Engineer: The starting design is a nanobody against a BlaI/MecI/CopY family transcriptional regulator from Kribbella.

Target: MVAYRSQQRGRGDLEQQVFAALAAGGRPMTTGEVRDAIGADLAYTTVMTVLARMQAKGLATRDRVGRSYAYTAVVDDAAVTAHQIHRLLDARGDRAAILTRFASGLSPEESRLLVDLLGADSEAGPA

Nanobody: QVQLQESGGGLVQAGGSLRLSCAASGNDIGDDYNGWYRQAPGKERELVAGIDPDGSTDYADSVKGRFTISRDNAKNTVYLQMNSLKPEDTAVYYCAVVTEDGDGDDEPTYYWGQGTQVTVSS

Structure prediction before any mutation:
Amino acid sequence: MVAYRSQQRGRGDLEQQVFAALAAGGRPMTTGEVRDAIGADLAYTTVMTVLARMQAKGLATRDRVGRSYAYTAVVDDAAVTAHQIHRLLDARGDRAAILTRFASGLSPEESRLLVDLLGADSEAGPA
Amino acid sequence: QVQLQESGGGLVQAGGSLRLSCAASGNDIGDDYNGWYRQAPGKERELVAGIDPDGSTDYADSVKGRFTISRDNAKNTVYLQMNSLKPEDTAVYYCAVVTEDGDGDDEPTYYWGQGTQVTVSS
């Protein structure tokens, strides 16, 4: 589960509750089903906004059901974390500088892994 | 293309009643969240009442017990019954359809009517 700091206001807390409801549901859930599962005095459009933002962050996927969507939590922690890294890079605008500093902080094991992975893509060989 | 047309506004004395109607075209109102919002001069637009696809309703605290939202799917129309009106209910009332059908954005899409004036005299 990807949780924001508790001091990130109710939005971060609500996102965690929505994620938990989706994960516990075990099947795709509509906005109304998520709202009902959480209970409380939640406005429908507040839940709708949180789900849309989670989908944009890669914390949930959605499938069309009629004119609305049913959402599924993304429970693969590595995929969620990778998506969040990409969103951070996109939001900053100085991607090259960030990547340089990120690479400088890698352990030797991480550096070797990354080189191997990128080599599989960019190692066209001497050809 | 969703299009919304409000009607039923007007001038009414405090304690009176009005019924607002919002006729929709280009959608099936049973599939979307439908809301009534209001905006008084110099204030931000606020949610008054909403109804979701499951038929569950939500109300601003200031109108609970006095206002009732409903819909008629056959007429593709959403209503706001406003009872026990007070001068502070004076505002332009807007109908909205709120959809999840965004282009990967992190916000729902709002479709608005042009608004109908409600004026409550003391």

How does it sit?

Analyst: Numbering each chain sequentially, nanobody Y33, D52, P53, V98 and P108 cover a helical target patch formed by Y44, T45, M48 and T49. Nanobody E100 hydrogen-bonds to target T31 and lies against M48 and Y69. Around them, the nanobody's acids form salt bridges with target arginines: D31 with R67, D58 with R35, D101 with R64 and E107 with R53. These structures and all the binding changes are computed from predicted interfaces, not measured.

Engineer: With the starting design as the reference, what does D31G/P53S do?

Analyst: Predicted binding is about the same. Glycine gives up the salt bridge to target R67, and serine loses proline's contact with target Y44. Neither contact seems essential here, though the contacts don't explain the tolerance. The reference stays.

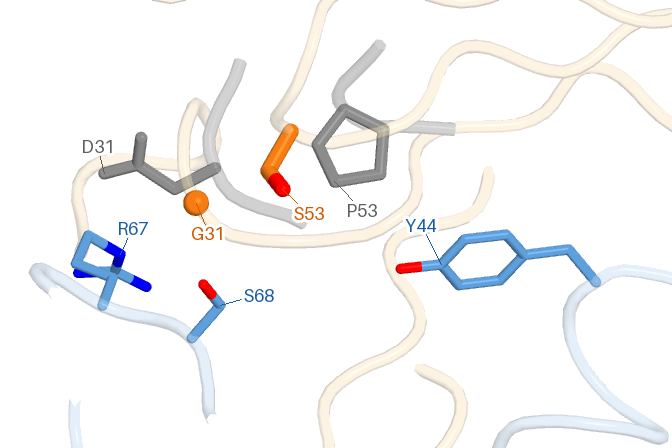
D31G/P53S near target Y44, R67 and S68, with old side chains gray, new ones orange and target residues blue. The close-ups each come from a single predicted structure, whose polar contacts are dashed; the text follows the consensus of the predictions, so the two can differ.

Engineer: And D31L/D106N?

Analyst: That is expected to reduce affinity. D31 pairs with target R67 and D106 rests against target R53, so both mutations remove negative charge beside an arginine. The variant has no reliable pose, and either mutation could be responsible.

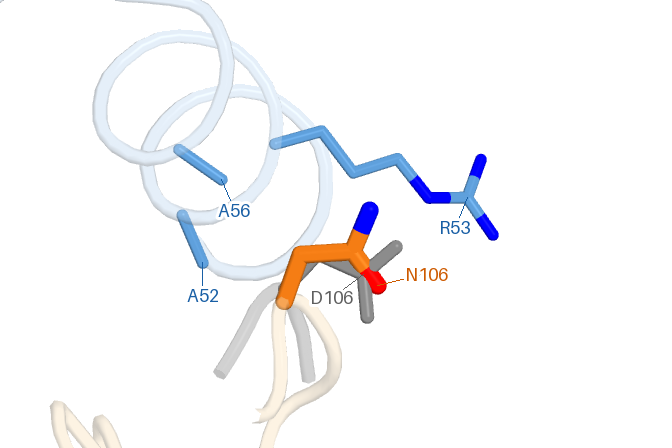
D106N with target A52, R53 and A56.

Engineer: What about D54S/D58N/P108L?

Analyst: Computed binding goes down, and the placement is uncertain. Asparagine cannot keep D58's salt bridge to target R35, while leucine replaces a rigid proline seated on target M48 and T49. Both are plausible costs, but neither is separated from D54S, at a position that only grazes the target.

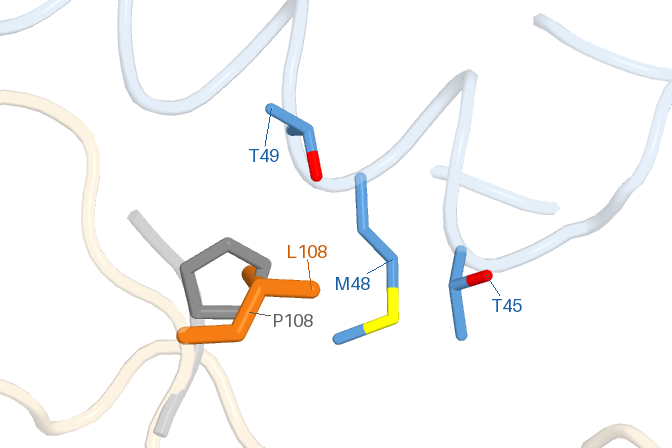
P108L with target T45, M48 and T49.

Engineer: How does D105A fare?

Analyst: The modelled interaction is essentially unchanged. The aspartate brushes target A52, and alanine brushes A52, Q55 and A56. Nanobody D101 loses a hydrogen bond to target Y69 without evident cost. This acid has no arginine partner and appears dispensable, but the reference stays.

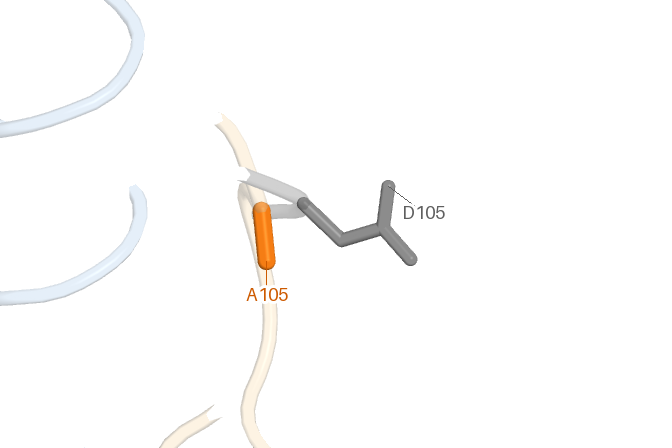
D105A, with no target residue close enough to be drawn.

Engineer: What happens with V98L?

Analyst: Predicted binding is weaker. Valine fits against target T45 and M48, whereas the leucine variant has no dependable pose. Both are hydrophobic, so I infer that shape matters: leucine is longer and branches farther out, which may crowd this spot.

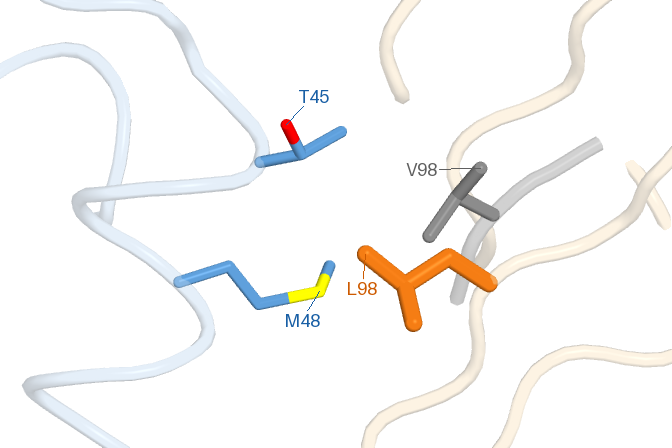
V98L with target T45 and M48.

Engineer: And S56Y/D106Y/E107W?

Analyst: The modelled interaction gets weaker, with no clear arrangement on the target. S56 has no stable contact to lose, but D106 and E107 both engage target R53. Aromatic rings can stack on arginine, yet here they may be poor substitutes for the acids. The mutations' separate effects are unknown.

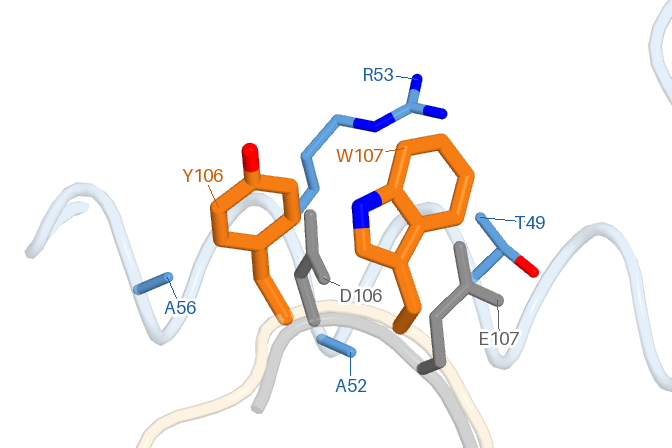
D106Y/E107W with target T49, A52, R53 and A56.

Engineer: What does Y33F do?

Analyst: Computed binding holds steady. Phenylalanine lies against target Y44 and T45 just as tyrosine does, suggesting that the ring does the work and the hydroxyl adds little. The reference keeps Y33.

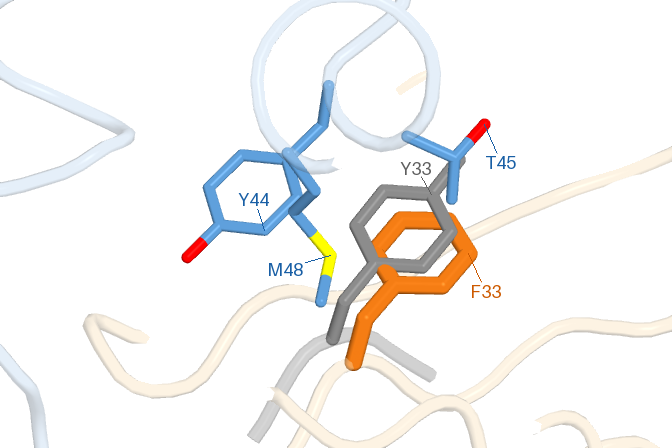
Y33F with target Y44, T45 and M48.

Engineer: And Y110W?

Analyst: It is expected to enhance affinity. Tyrosine only skims target T45, while the larger tryptophan settles against it, probably burying more surface. Nanobody D28 also gains a salt bridge to target R67, so some benefit may be indirect. This variant becomes the reference.

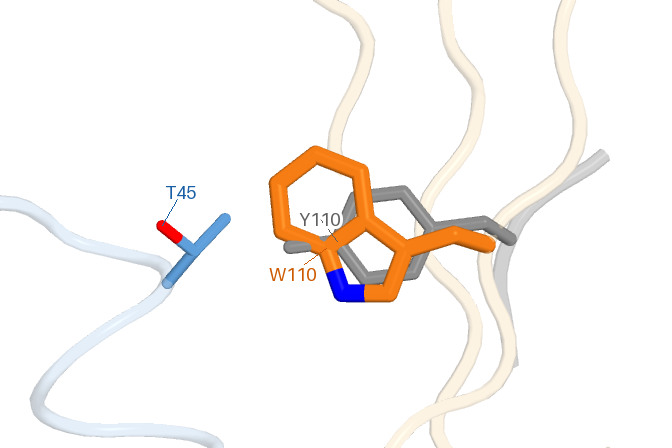
Y110W with target T45.

Engineer: On that reference, what about D28S/P108S?

Analyst: Predicted binding is much weaker, and no trustworthy pose emerges. D28S removes the acid newly paired with target R67. P108S puts a small polar residue where proline covers target M48 and T49, and may loosen CDR3. Either loss could matter.

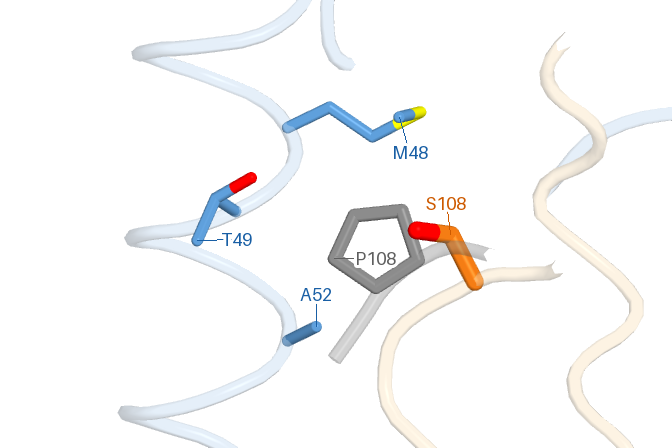
P108S with target M48, T49 and A52.

Engineer: How about E100D/G104E?

Analyst: Computed binding goes down. In this reference, E100 hydrogen-bonds to target T31 and Y71 and lies against M48, Y69 and Y71. Aspartate keeps M48 and the Y71 hydrogen bond and gains a salt bridge to target R62, but loses T31 and the packing against both rings. Its shorter reach may be the cost, although G104E, which makes no lasting contact, could also restrict the loop.

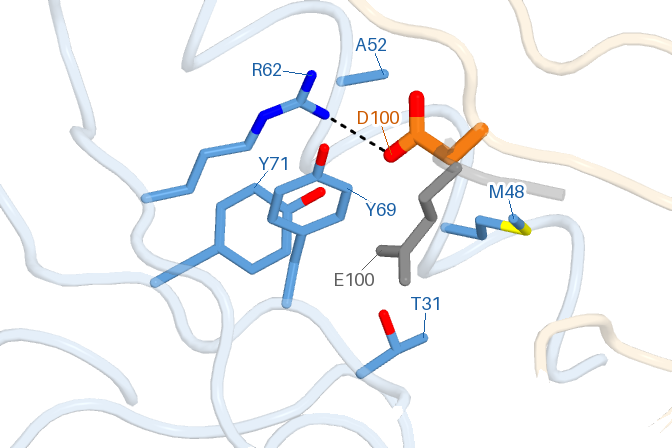
E100D with target T31, M48, A52, R62, Y69 and Y71.

Engineer: What does D58F do?

Analyst: The modelled interaction gets far weaker. Aspartate pairs with target R35, while phenylalanine is bulky and uncharged and leaves the pose unresolved. As a lone mutation, it points to D58 as an anchor, though added bulk may hurt alongside the lost charge.

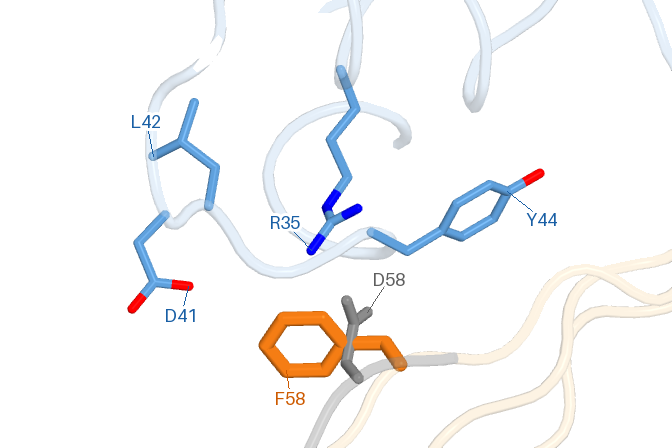
D58F with target R35, D41, L42 and Y44.

Engineer: And Y33N/D52A?

Analyst: That is expected to reduce affinity sharply. N33 still touches target Y44 and T45, and A52 of the nanobody still touches Y44, so the contacts alone explain little. Nanobody E100 no longer rests on target Y71. I suspect asparagine covers the patch less well than a ring, but D52A may contribute.

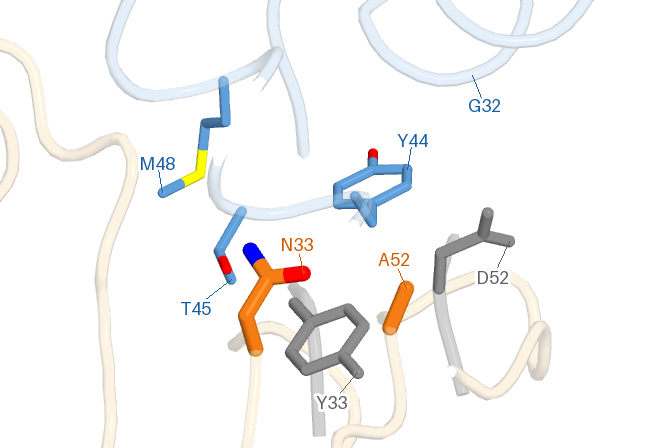
Y33N/D52A with target G32, Y44, T45 and M48.

Engineer: What comes of D58N/W110Y?

Analyst: Computed binding drops steeply. N58 has no persistent target contact, and Y110 again only skims target T45. Nanobody D52 takes over the salt bridge to target R35, apparently without compensating. Undoing the tryptophan should cost something, and the size of the drop suggests that D58's charge matters too.

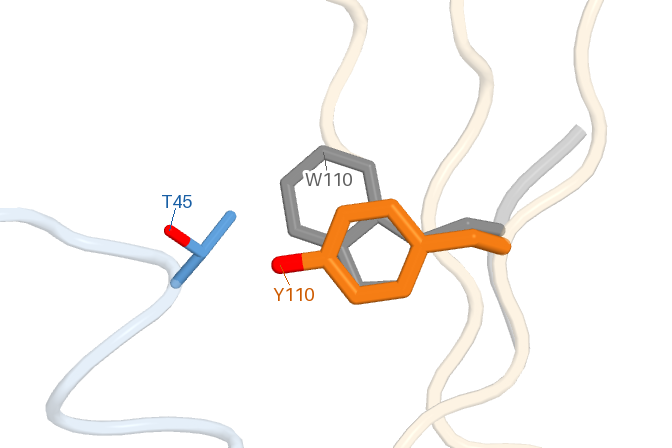
W110Y with target T45.

Engineer: How does G30L/D52S/D103E fare?

Analyst: Predicted binding is stronger. Leucine lies against target R67, where glycine has no stable contact; an arginine's hydrocarbon stem can suit such a neighbor. Serine keeps the contact with target Y44 without a charge, and position 103 stays clear of the target. Nanobody D31 gains a salt bridge to target R64. L30 is an appealing explanation, but it isn't isolated. All three mutations enter the reference.

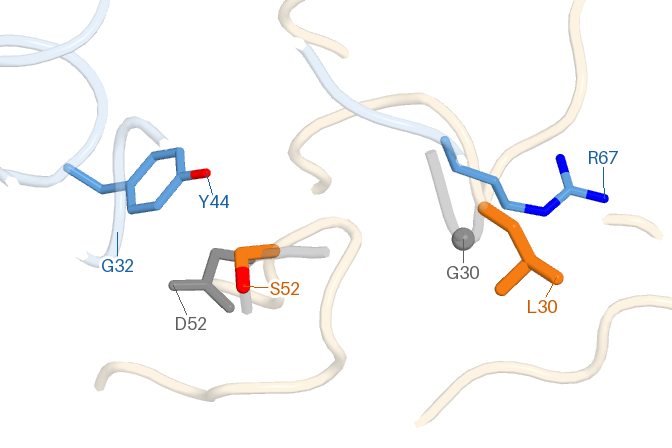
G30L/D52S with target G32, Y44 and R67.

Engineer: What about Y33E/E107L/P108S?

Analyst: The modelled interaction gets much weaker, and the binder has no convincing placement. The variant replaces the ring on target Y44 and T45 with a charge, removes the acid paired with target R53, and loses the proline on target M48 and T49. Any of these could contribute.

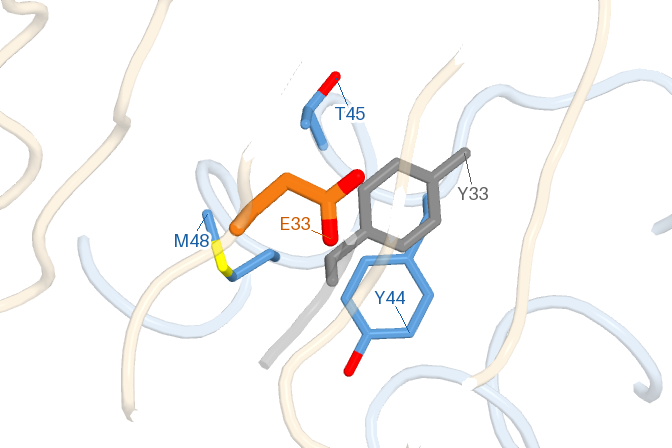
Y33E with target Y44, T45 and M48.

Engineer: And D54S/T99S?

Analyst: Computed binding goes up. Neither original residue holds a contact in this reference. S54 makes none either, and S99 only grazes target M48, so the contacts don't explain the gain. D54S also appears in the earlier weaker variant with D58N/P108L, showing why grouped mutations are hard to judge. Both serines join the reference.

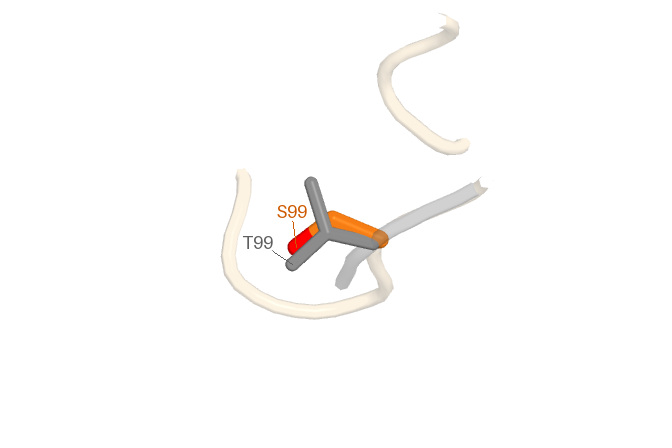
T99S, with no target residue close enough to be drawn.

Engineer: What does Y33V/S52V/D106S do?

Analyst: Predicted binding is far weaker. Both valines still touch target Y44, but position 33 has lost its ring. D106 rests on target R53 and makes a backbone hydrogen bond to it, whereas serine contacts target A56 instead. Nanobody D28 also loses its salt bridge to target R67. The damage may be shared among these changes, and the reference stays.

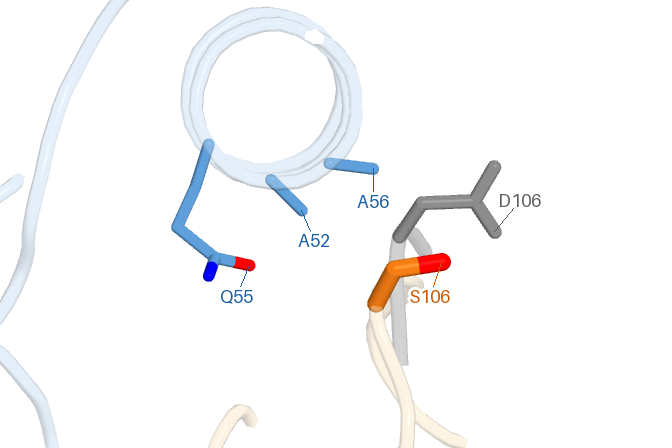
D106S with target A52, Q55 and A56, the old binder laid onto the new pose.

Engineer: Which design is best overall?

Analyst: The one carrying G30L/D52S/D54S/T99S/D103E/Y110W. Its predicted binding is much stronger than the starting design's, with moderate confidence in the modelled interface.

Final nanobody: QVQLQESGGGLVQAGGSLRLSCAASGNDILDDYNGWYRQAPGKERELVAGISPSGSTDYADSVKGRFTISRDNAKNTVYLQMNSLKPEDTAVYYCAVVSEDGEGDDEPTWYWGQGTQVTVSS

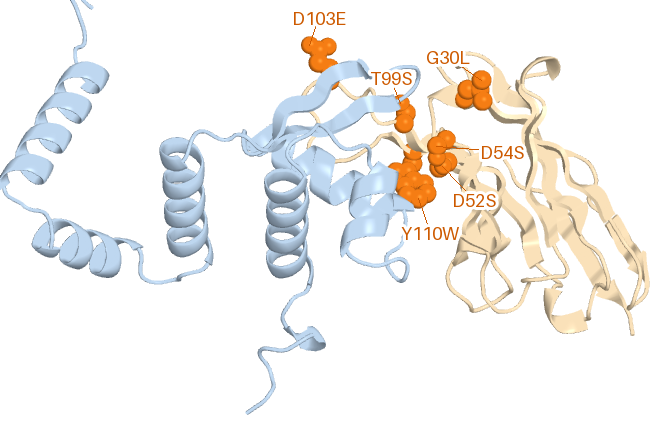
The whole final complex, with the target pale blue, the binder pale orange and side chains that differ from the start as orange spheres.

Engineer: So what does this target want from a binder?

Analyst: The predictions favor close-fitting cover over target Y44, T45, M48 and T49. On the nanobody, that means tyrosine or phenylalanine at 33, compact valine at 98, tryptophan at 110 and probably proline at 108. Serine at 52 beside target Y44 and leucine at 30 against target R67 fit the best design, though neither is tested alone.

Around that patch, they favor acids facing the target's arginines. The clearest case is D58 with R35. The best design also sets D106 and E107 against R53, D28 and D31 against R67, and D101 against R64, although D31 can be spared in one variant. Glutamate at 100 seems to supply the reach for target T31, Y69 and Y71. Acids without a partner, such as D54 and D105, look optional.

The predictions argue against removing the charge at 58 or enlarging V98 to leucine. With less certainty, because the mutations come in groups, they also disfavor losing the ring at 33, replacing P108, shortening E100 or removing the acids that face target R53.